The surface this binder covers is a sheet face and an exposed strand edge on an inhibitor I9 domain-containing protein from Rhizoctonia solani, together with the target's C-terminal tail. The binder is an 87-residue minibinder.

The target sequence is: MDYNMSKTPSRIIIAKDGKNIIPDRYIVELKPEGDLNGHLDWMREQAMQHSSQFEVIQKYEFINGYAAKLNGLVLENLAQRDDVKAIVADRVGTLDT

The starting design is: MKVELLEDDDDSRLYKLTDDDDDDLSAYVDFQKNKEDPIAFIFFYRDGYLLYSYTITNISLIEKLIKKIKNIEELKDELEEAFEKNQ

At the outset, the binder's fifth strand and the following loop pair with the target's backbone at Arg91 and Gly93. The binder's sheet lies over the target's Ile27, Tyr60, Phe62, Ile63 and Val88, while its helices gather around Leu95 in the tail. All structures and binding effects here are computed, not measured, and may be mistaken. Each candidate makes a swap or two in the incumbent, the best design so far, and swaps always refer to binder residues.

With Phe43Met and Thr55Glu in place, the binder is predicted to match the incumbent. Met43, on the fourth strand, keeps the target's Tyr60 but loses Phe62. Glu55, on the fifth, preserves the backbone pairing and forms a salt bridge with the target's Arg25, but puts a negative charge beside Asp90, to which the threonine hydrogen-bonded. Gains and losses may cancel, and the starting design stays.

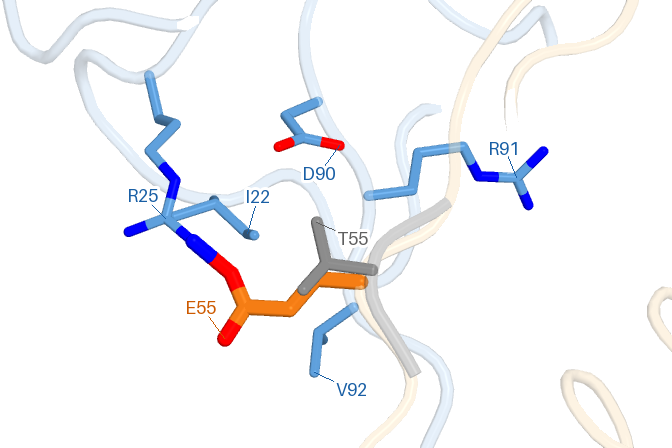
Thr55Glu is shown near the target's Ile22, Arg25 and Asp90, with the old side chain gray, the new one orange and target residues blue. The close-ups each come from a single predicted structure, whose polar contacts are dashed; the text goes by what most predictions agree on, which may be fewer bonds.

The candidate carrying Tyr45Asn and Gly48Tyr is predicted to bind more loosely than the incumbent. Tyr45, on the fourth strand, had hydrogen-bonded to the target's Glu29 and leaned on Ile63, while the backbone of the loop residue Gly48 bonded to Lys85. The new complex cannot be placed reliably. Asparagine may be too short, or tyrosine may strain a turn suited to glycine; both swaps are dropped.

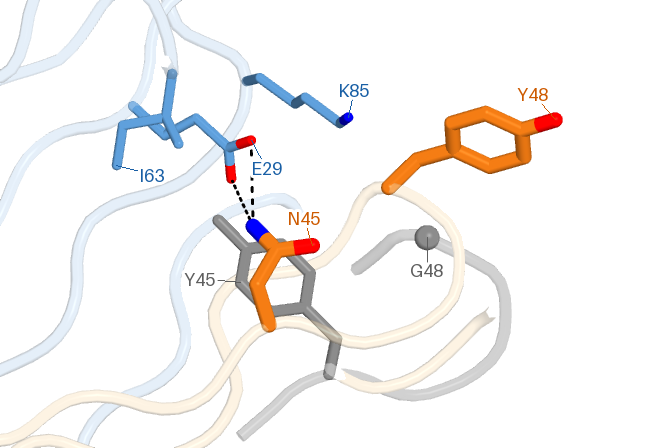
Gly48Tyr and Tyr45Asn are shown with the target's Glu29, Ile63 and Lys85.

Should Tyr52Glu and Lys67Arg be made, recognition of the target is expected to improve. Tyr52, on the fifth strand, only grazed the target's Val88, and neither Glu52 nor either residue at 67, in the first helix, holds a lasting contact. Nearby, the binder's Leu50 now reaches the target's Glu29, and Ser53 gains Ile27 and a backbone bond to Arg91. The strand may seat better, though neither swap can claim the credit alone. Both are carried forward.

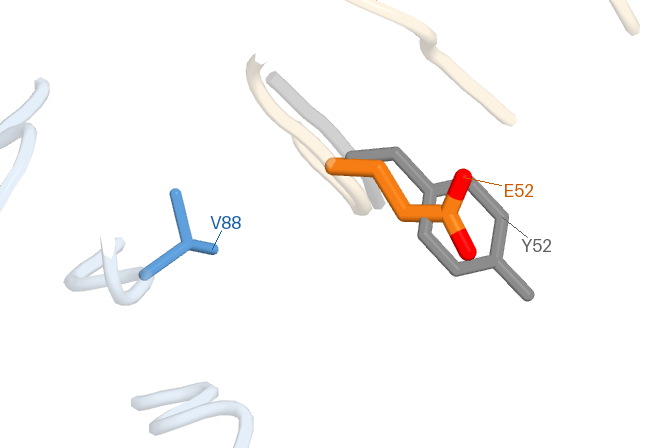
Tyr52Glu is shown beside the target's Val88.

When Tyr49Trp is introduced, the modelled complex is about as tight as before. At this fifth-strand position, tyrosine lies against the target's Arg11 and Lys85, whereas tryptophan keeps only Lys85. The larger ring seems to buy nothing, so tyrosine stays.

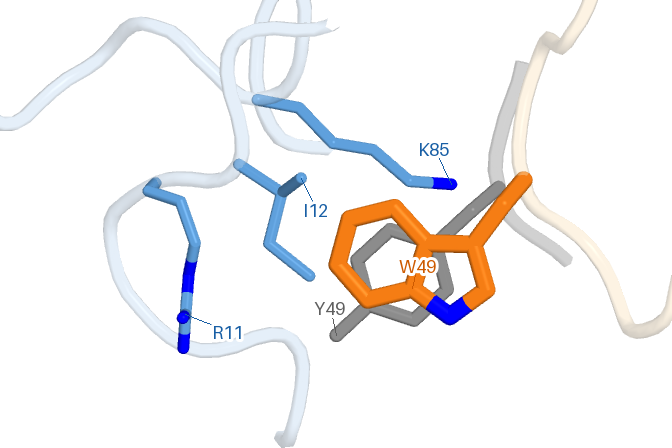
Tyr49Trp is shown with the target's Arg11, Ile12 and Lys85.

With Leu65Thr, the binder outperforms the incumbent in the prediction. Leucine at this first-helix position merely brushed the target's Leu95, but the shorter threonine rests against it. The binder's Ile56 shifts from the target's Leu95 to Gly93, and its Ala82 picks up Thr94. My inference is that a smaller side chain lets the tail settle between the helices. This becomes the incumbent.

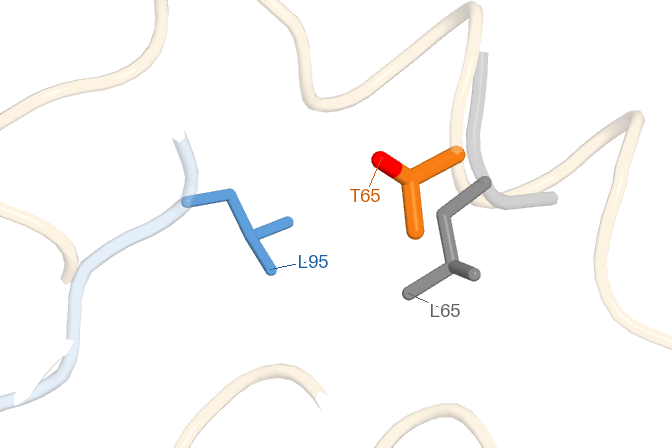
Leu65Thr is shown beside the target's Leu95.

Tyr28Phe together with Glu73His leaves predicted binding on par with the incumbent. On the third strand, either ring meets the target's Phe62, which suggests the hydroxyl is dispensable. Position 73, in the second helix, has no persistent partner on the target either way. Neither swap is kept.

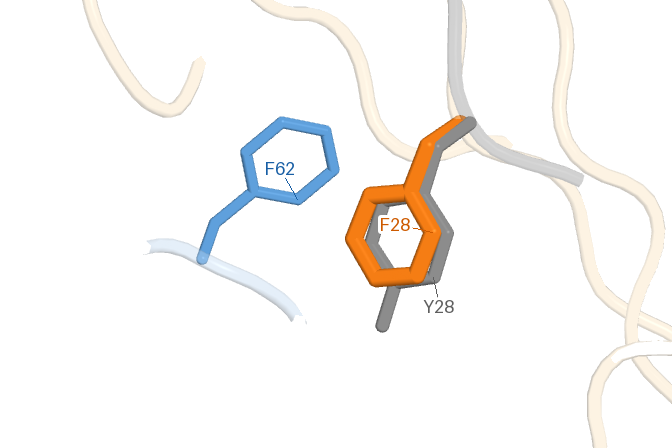
Tyr28Phe is shown beside the target's Phe62.

Should Ser53Ala be made, predicted recognition continues essentially unaltered. Alanine gives up the serine's hydrogen bond to the target's Asp90, yet still touches Ile27 and pairs with the backbone of Arg91. The hydroxyl appears to matter little, perhaps because the binder's Thr55 also serves Asp90. The incumbent retains its serine.

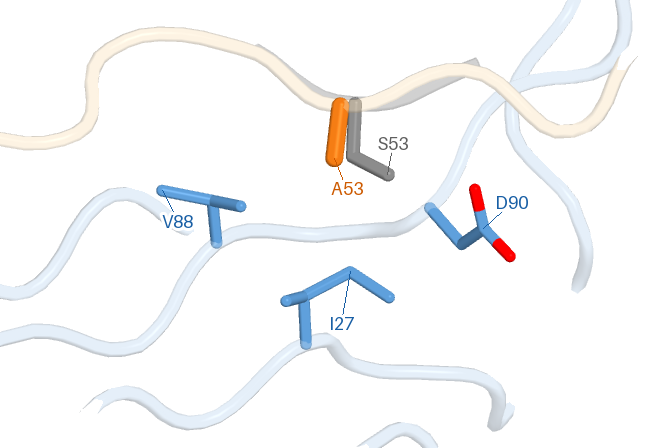
Ser53Ala is shown with the target's Ile27, Val88 and Asp90.

When Leu51Ile and Leu61Asp are introduced, the complex is predicted to be weaker. Position 51, on the fifth strand, is marginal to the interface with either residue. In the first helix, Leu61 lay along the target's Asp96 and Thr97, but Asp61 sits by Gly93, and the binder's Ile62, Thr65 and Leu79 all lose the target's Leu95. A carboxylate near the acidic tail plausibly displaces it, though that swap is not tested alone. The pair is discarded.

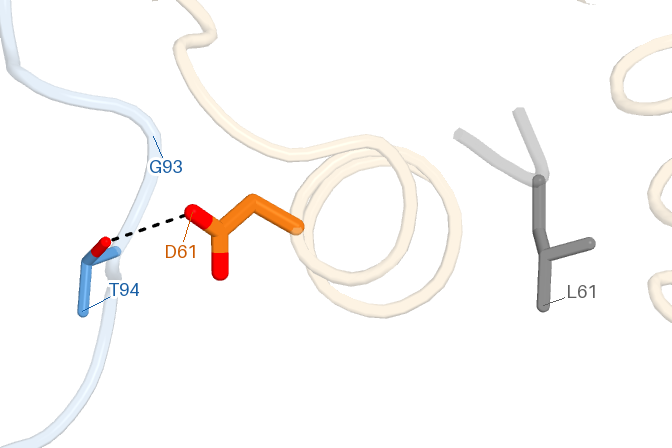
Leu61Asp is shown with the target's Gly93 and Thr94, with the old binder laid onto the new pose.

With Ser26Val in place, the binder is computed to underperform the incumbent. Neither residue at this third-strand position engages the target. The binder's Tyr49 and Tyr54 lose hydrogen bonds to the target's Pro9 and Asp90, but Ser53Ala loses the same ones without penalty, so the contacts do not explain this result. Serine stays.

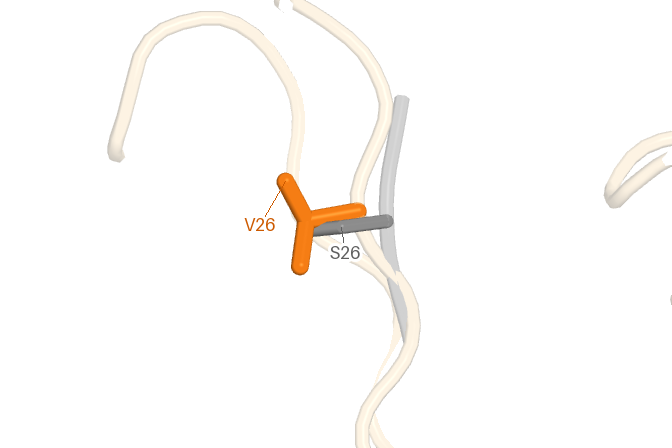
Ser26Val is shown, with no target residue close enough to be drawn.

The Tyr54Leu candidate is expected to bind more loosely than the incumbent. Leucine still touches the target's Arg91, but the backbone bond from this position to Asp90 goes. Further along the fifth strand, the binder's Tyr49 loses the target's Pro9 and Arg11, and Leu50 loses Ile27. A flat ring may support the arginine and steady the strand better than a branched chain, and the swap is dropped.

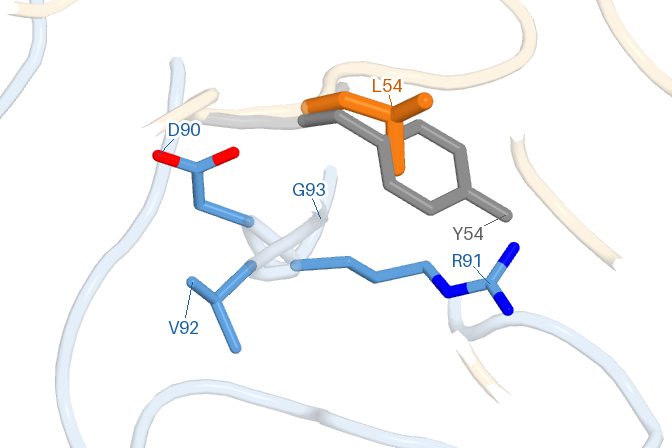
Tyr54Leu is shown with the target's Asp90, Arg91, Val92 and Gly93.

Should Ile39Pro be made, recognition is expected to stay much the same. This loop position makes no sustained contact with the target before or after, and the binder's Tyr49 simply trades a hydrogen bond to the target's Pro9 for a nonpolar contact. The loop seems to tolerate proline, but the incumbent stands.

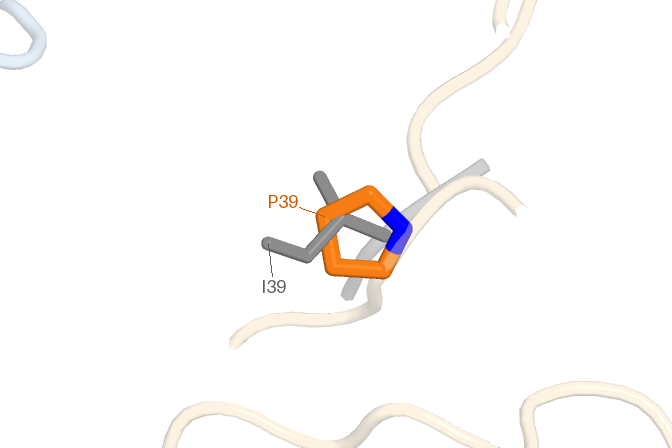
Ile39Pro is shown, with no target residue near enough to appear.

When Asp30Leu and Ile62Leu are introduced, the modelled complex is tighter. On the third strand, Asp30 sat against the target's Phe62, whereas Leu30 lies against Tyr60. Position 62, in the first helix, touches the target's Leu95 with either isomer. Replacing a charge with a hydrocarbon beside aromatic rings should lower the cost of shedding water, which makes Asp30Leu the likelier cause, although it is not isolated. Both swaps enter the incumbent.

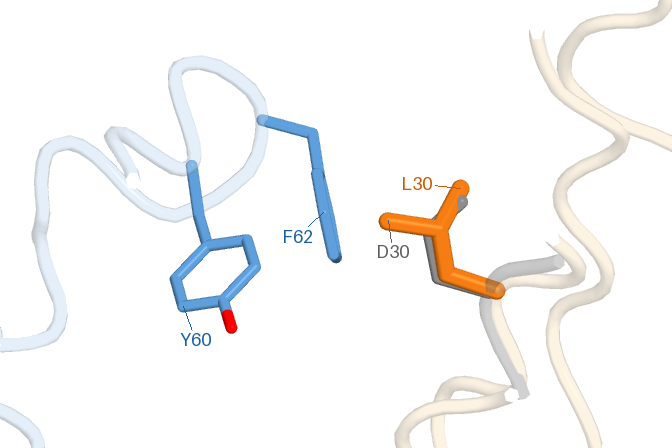
Asp30Leu is shown with the target's Tyr60 and Phe62.

With Thr55Ala and Leu61Ala, the binder is predicted to fall short of the incumbent. Ala55 keeps the backbone pairing and touches the target's Val92 but has no hydroxyl for Asp90, and the binder's Ser53 loses its backbone bond to the target's Arg91. Ala61 contacts the target's Leu95 and Thr97, which leucine only skimmed in this incumbent. A loosened strand edge is a reasonable reading, but either swap could be responsible, and neither is kept.

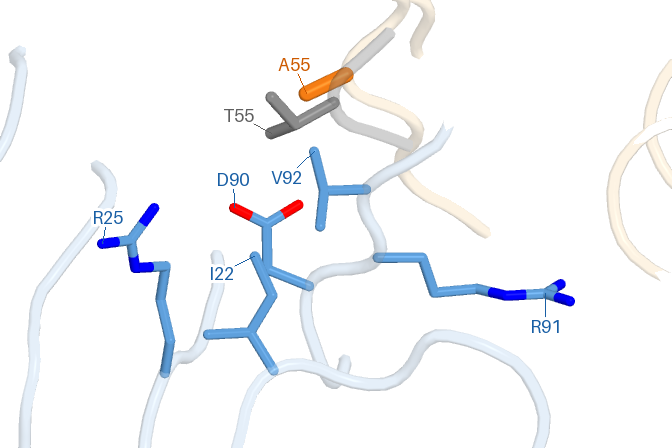
Thr55Ala is shown with the target's Arg25, Asp90, Arg91 and Val92.

Tyr54Phe combined with Leu79Met is computed to bind on a level with the incumbent. Phe54 stays against the target's Arg91 and makes a backbone bond to Asp90, while Met79, in the second helix, contacts the target's Leu95 as leucine did. Set beside Tyr54Leu, this suggests that the ring at 54 matters more than its hydroxyl. The incumbent is unchanged.

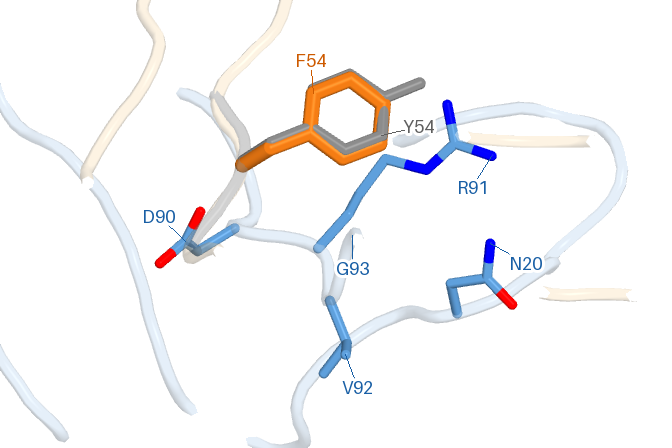
Tyr54Phe is shown with the target's Asn20, Asp90 and Arg91.

Should Thr57Tyr be made, computed recognition is about the same. This loop residue loses its backbone bond to the target's Gly93 and instead lies against Val92, while the binder's Tyr54 and Leu79 move into contact with Gly93. The added packing may repay the lost bond, and threonine remains.

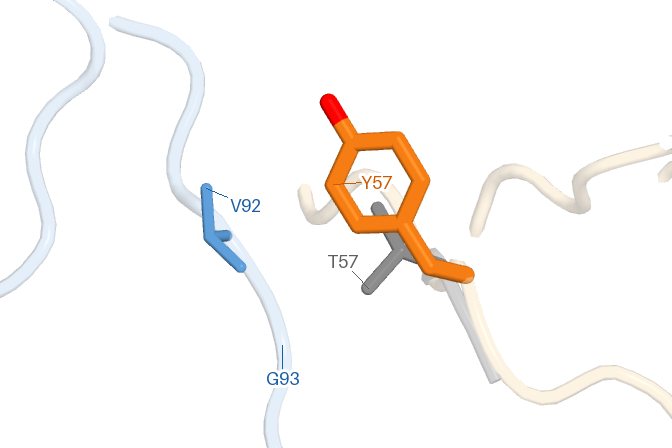
Thr57Tyr is shown with the target's Val92 and Gly93.

When Glu52Asp and Leu62Ile are introduced, the complex is expected to be no different. Glu52 hardly reached the target's Val88, while Asp52 forms a salt bridge with Arg91, and Ile62 keeps the contact with the target's Leu95. An exposed ion pair often gains little over the same charges in water. The reversal at 62 also fits Asp30Leu driving the earlier gain, without proving it. Neither swap is adopted.

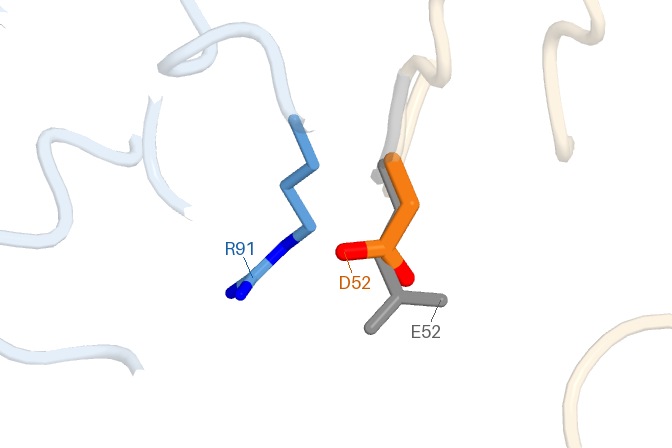
Glu52Asp is shown beside the target's Arg91.

With Leu50Gly and Leu62Trp in place, the binder is predicted to underperform the incumbent by a wide margin. Leu50 had covered the target's Ile27 and Val88, and Leu62 had flanked Leu95; now no trustworthy arrangement of the complex emerges. Glycine strips away a hydrophobic contact and favors strands poorly, while tryptophan may crowd the tail's seat. Either could suffice, and both are rejected.

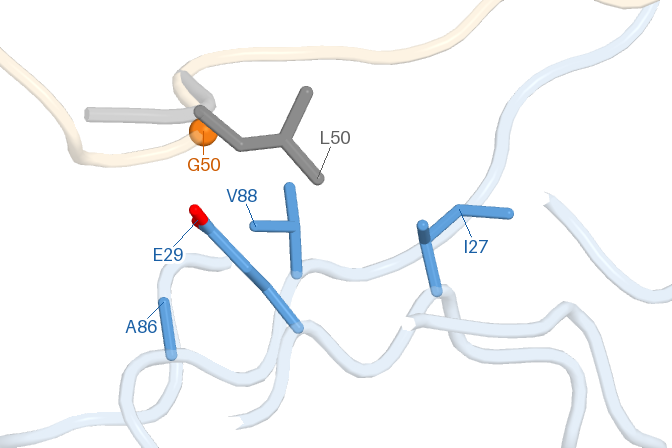
Leu50Gly is shown with the target's Ile27, Glu29, Ala86 and Val88.

The best design overall therefore carries Asp30Leu, Tyr52Glu, Ile62Leu, Leu65Thr and Lys67Arg. It is predicted to bind far better than the start, with a confidently modelled interface.

Its sequence is: MKVELLEDDDDSRLYKLTDDDDDDLSAYVLFQKNKEDPIAFIFFYRDGYLLESYTITNISLLEKTIRKIKNIEELKDELEEAFEKNQ

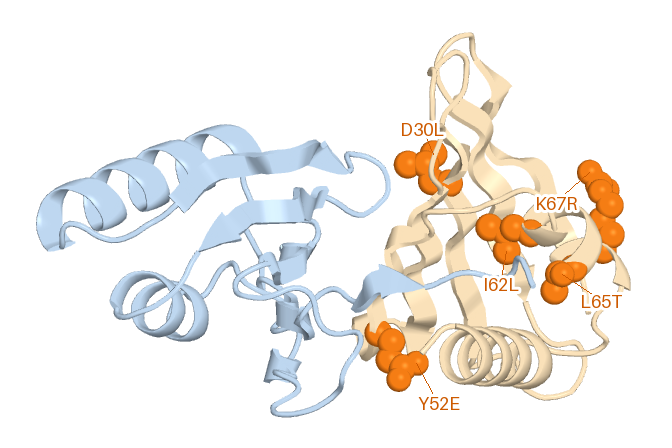
The whole final complex is shown with the target pale blue, the binder pale orange and the side chains that differ from the start as orange spheres.

For this target, the predictions favor a binder strand that pairs with the backbone at Arg91 and Gly93. Along that strand, they favor a hydrophobic residue at 50 over the target's Ile27 and Val88, a small one at 53, an aromatic ring at 54 against Arg91, and a polar one at 55, where threonine bonds to Asp90. The target's Tyr60 and Phe62 suit nonpolar cover from the binder's Leu14, Tyr28, Leu30, Phe41 and Phe43, and its Leu95 suits a snug seat made of leucine or isoleucine at 62, a compact threonine at 65, and leucine or methionine at 79. New salt bridges bring no evident predicted gain.

The predictions argue against leucine at binder position 54 and, for unclear reasons, valine at 26. On evidence from paired swaps only, they also favor keeping the binder's Tyr45 and Gly48 beside the target's Glu29 and Lys85, and avoiding glycine at 50, alanine at 55, aspartate or alanine at 61, and a bulky ring at 62.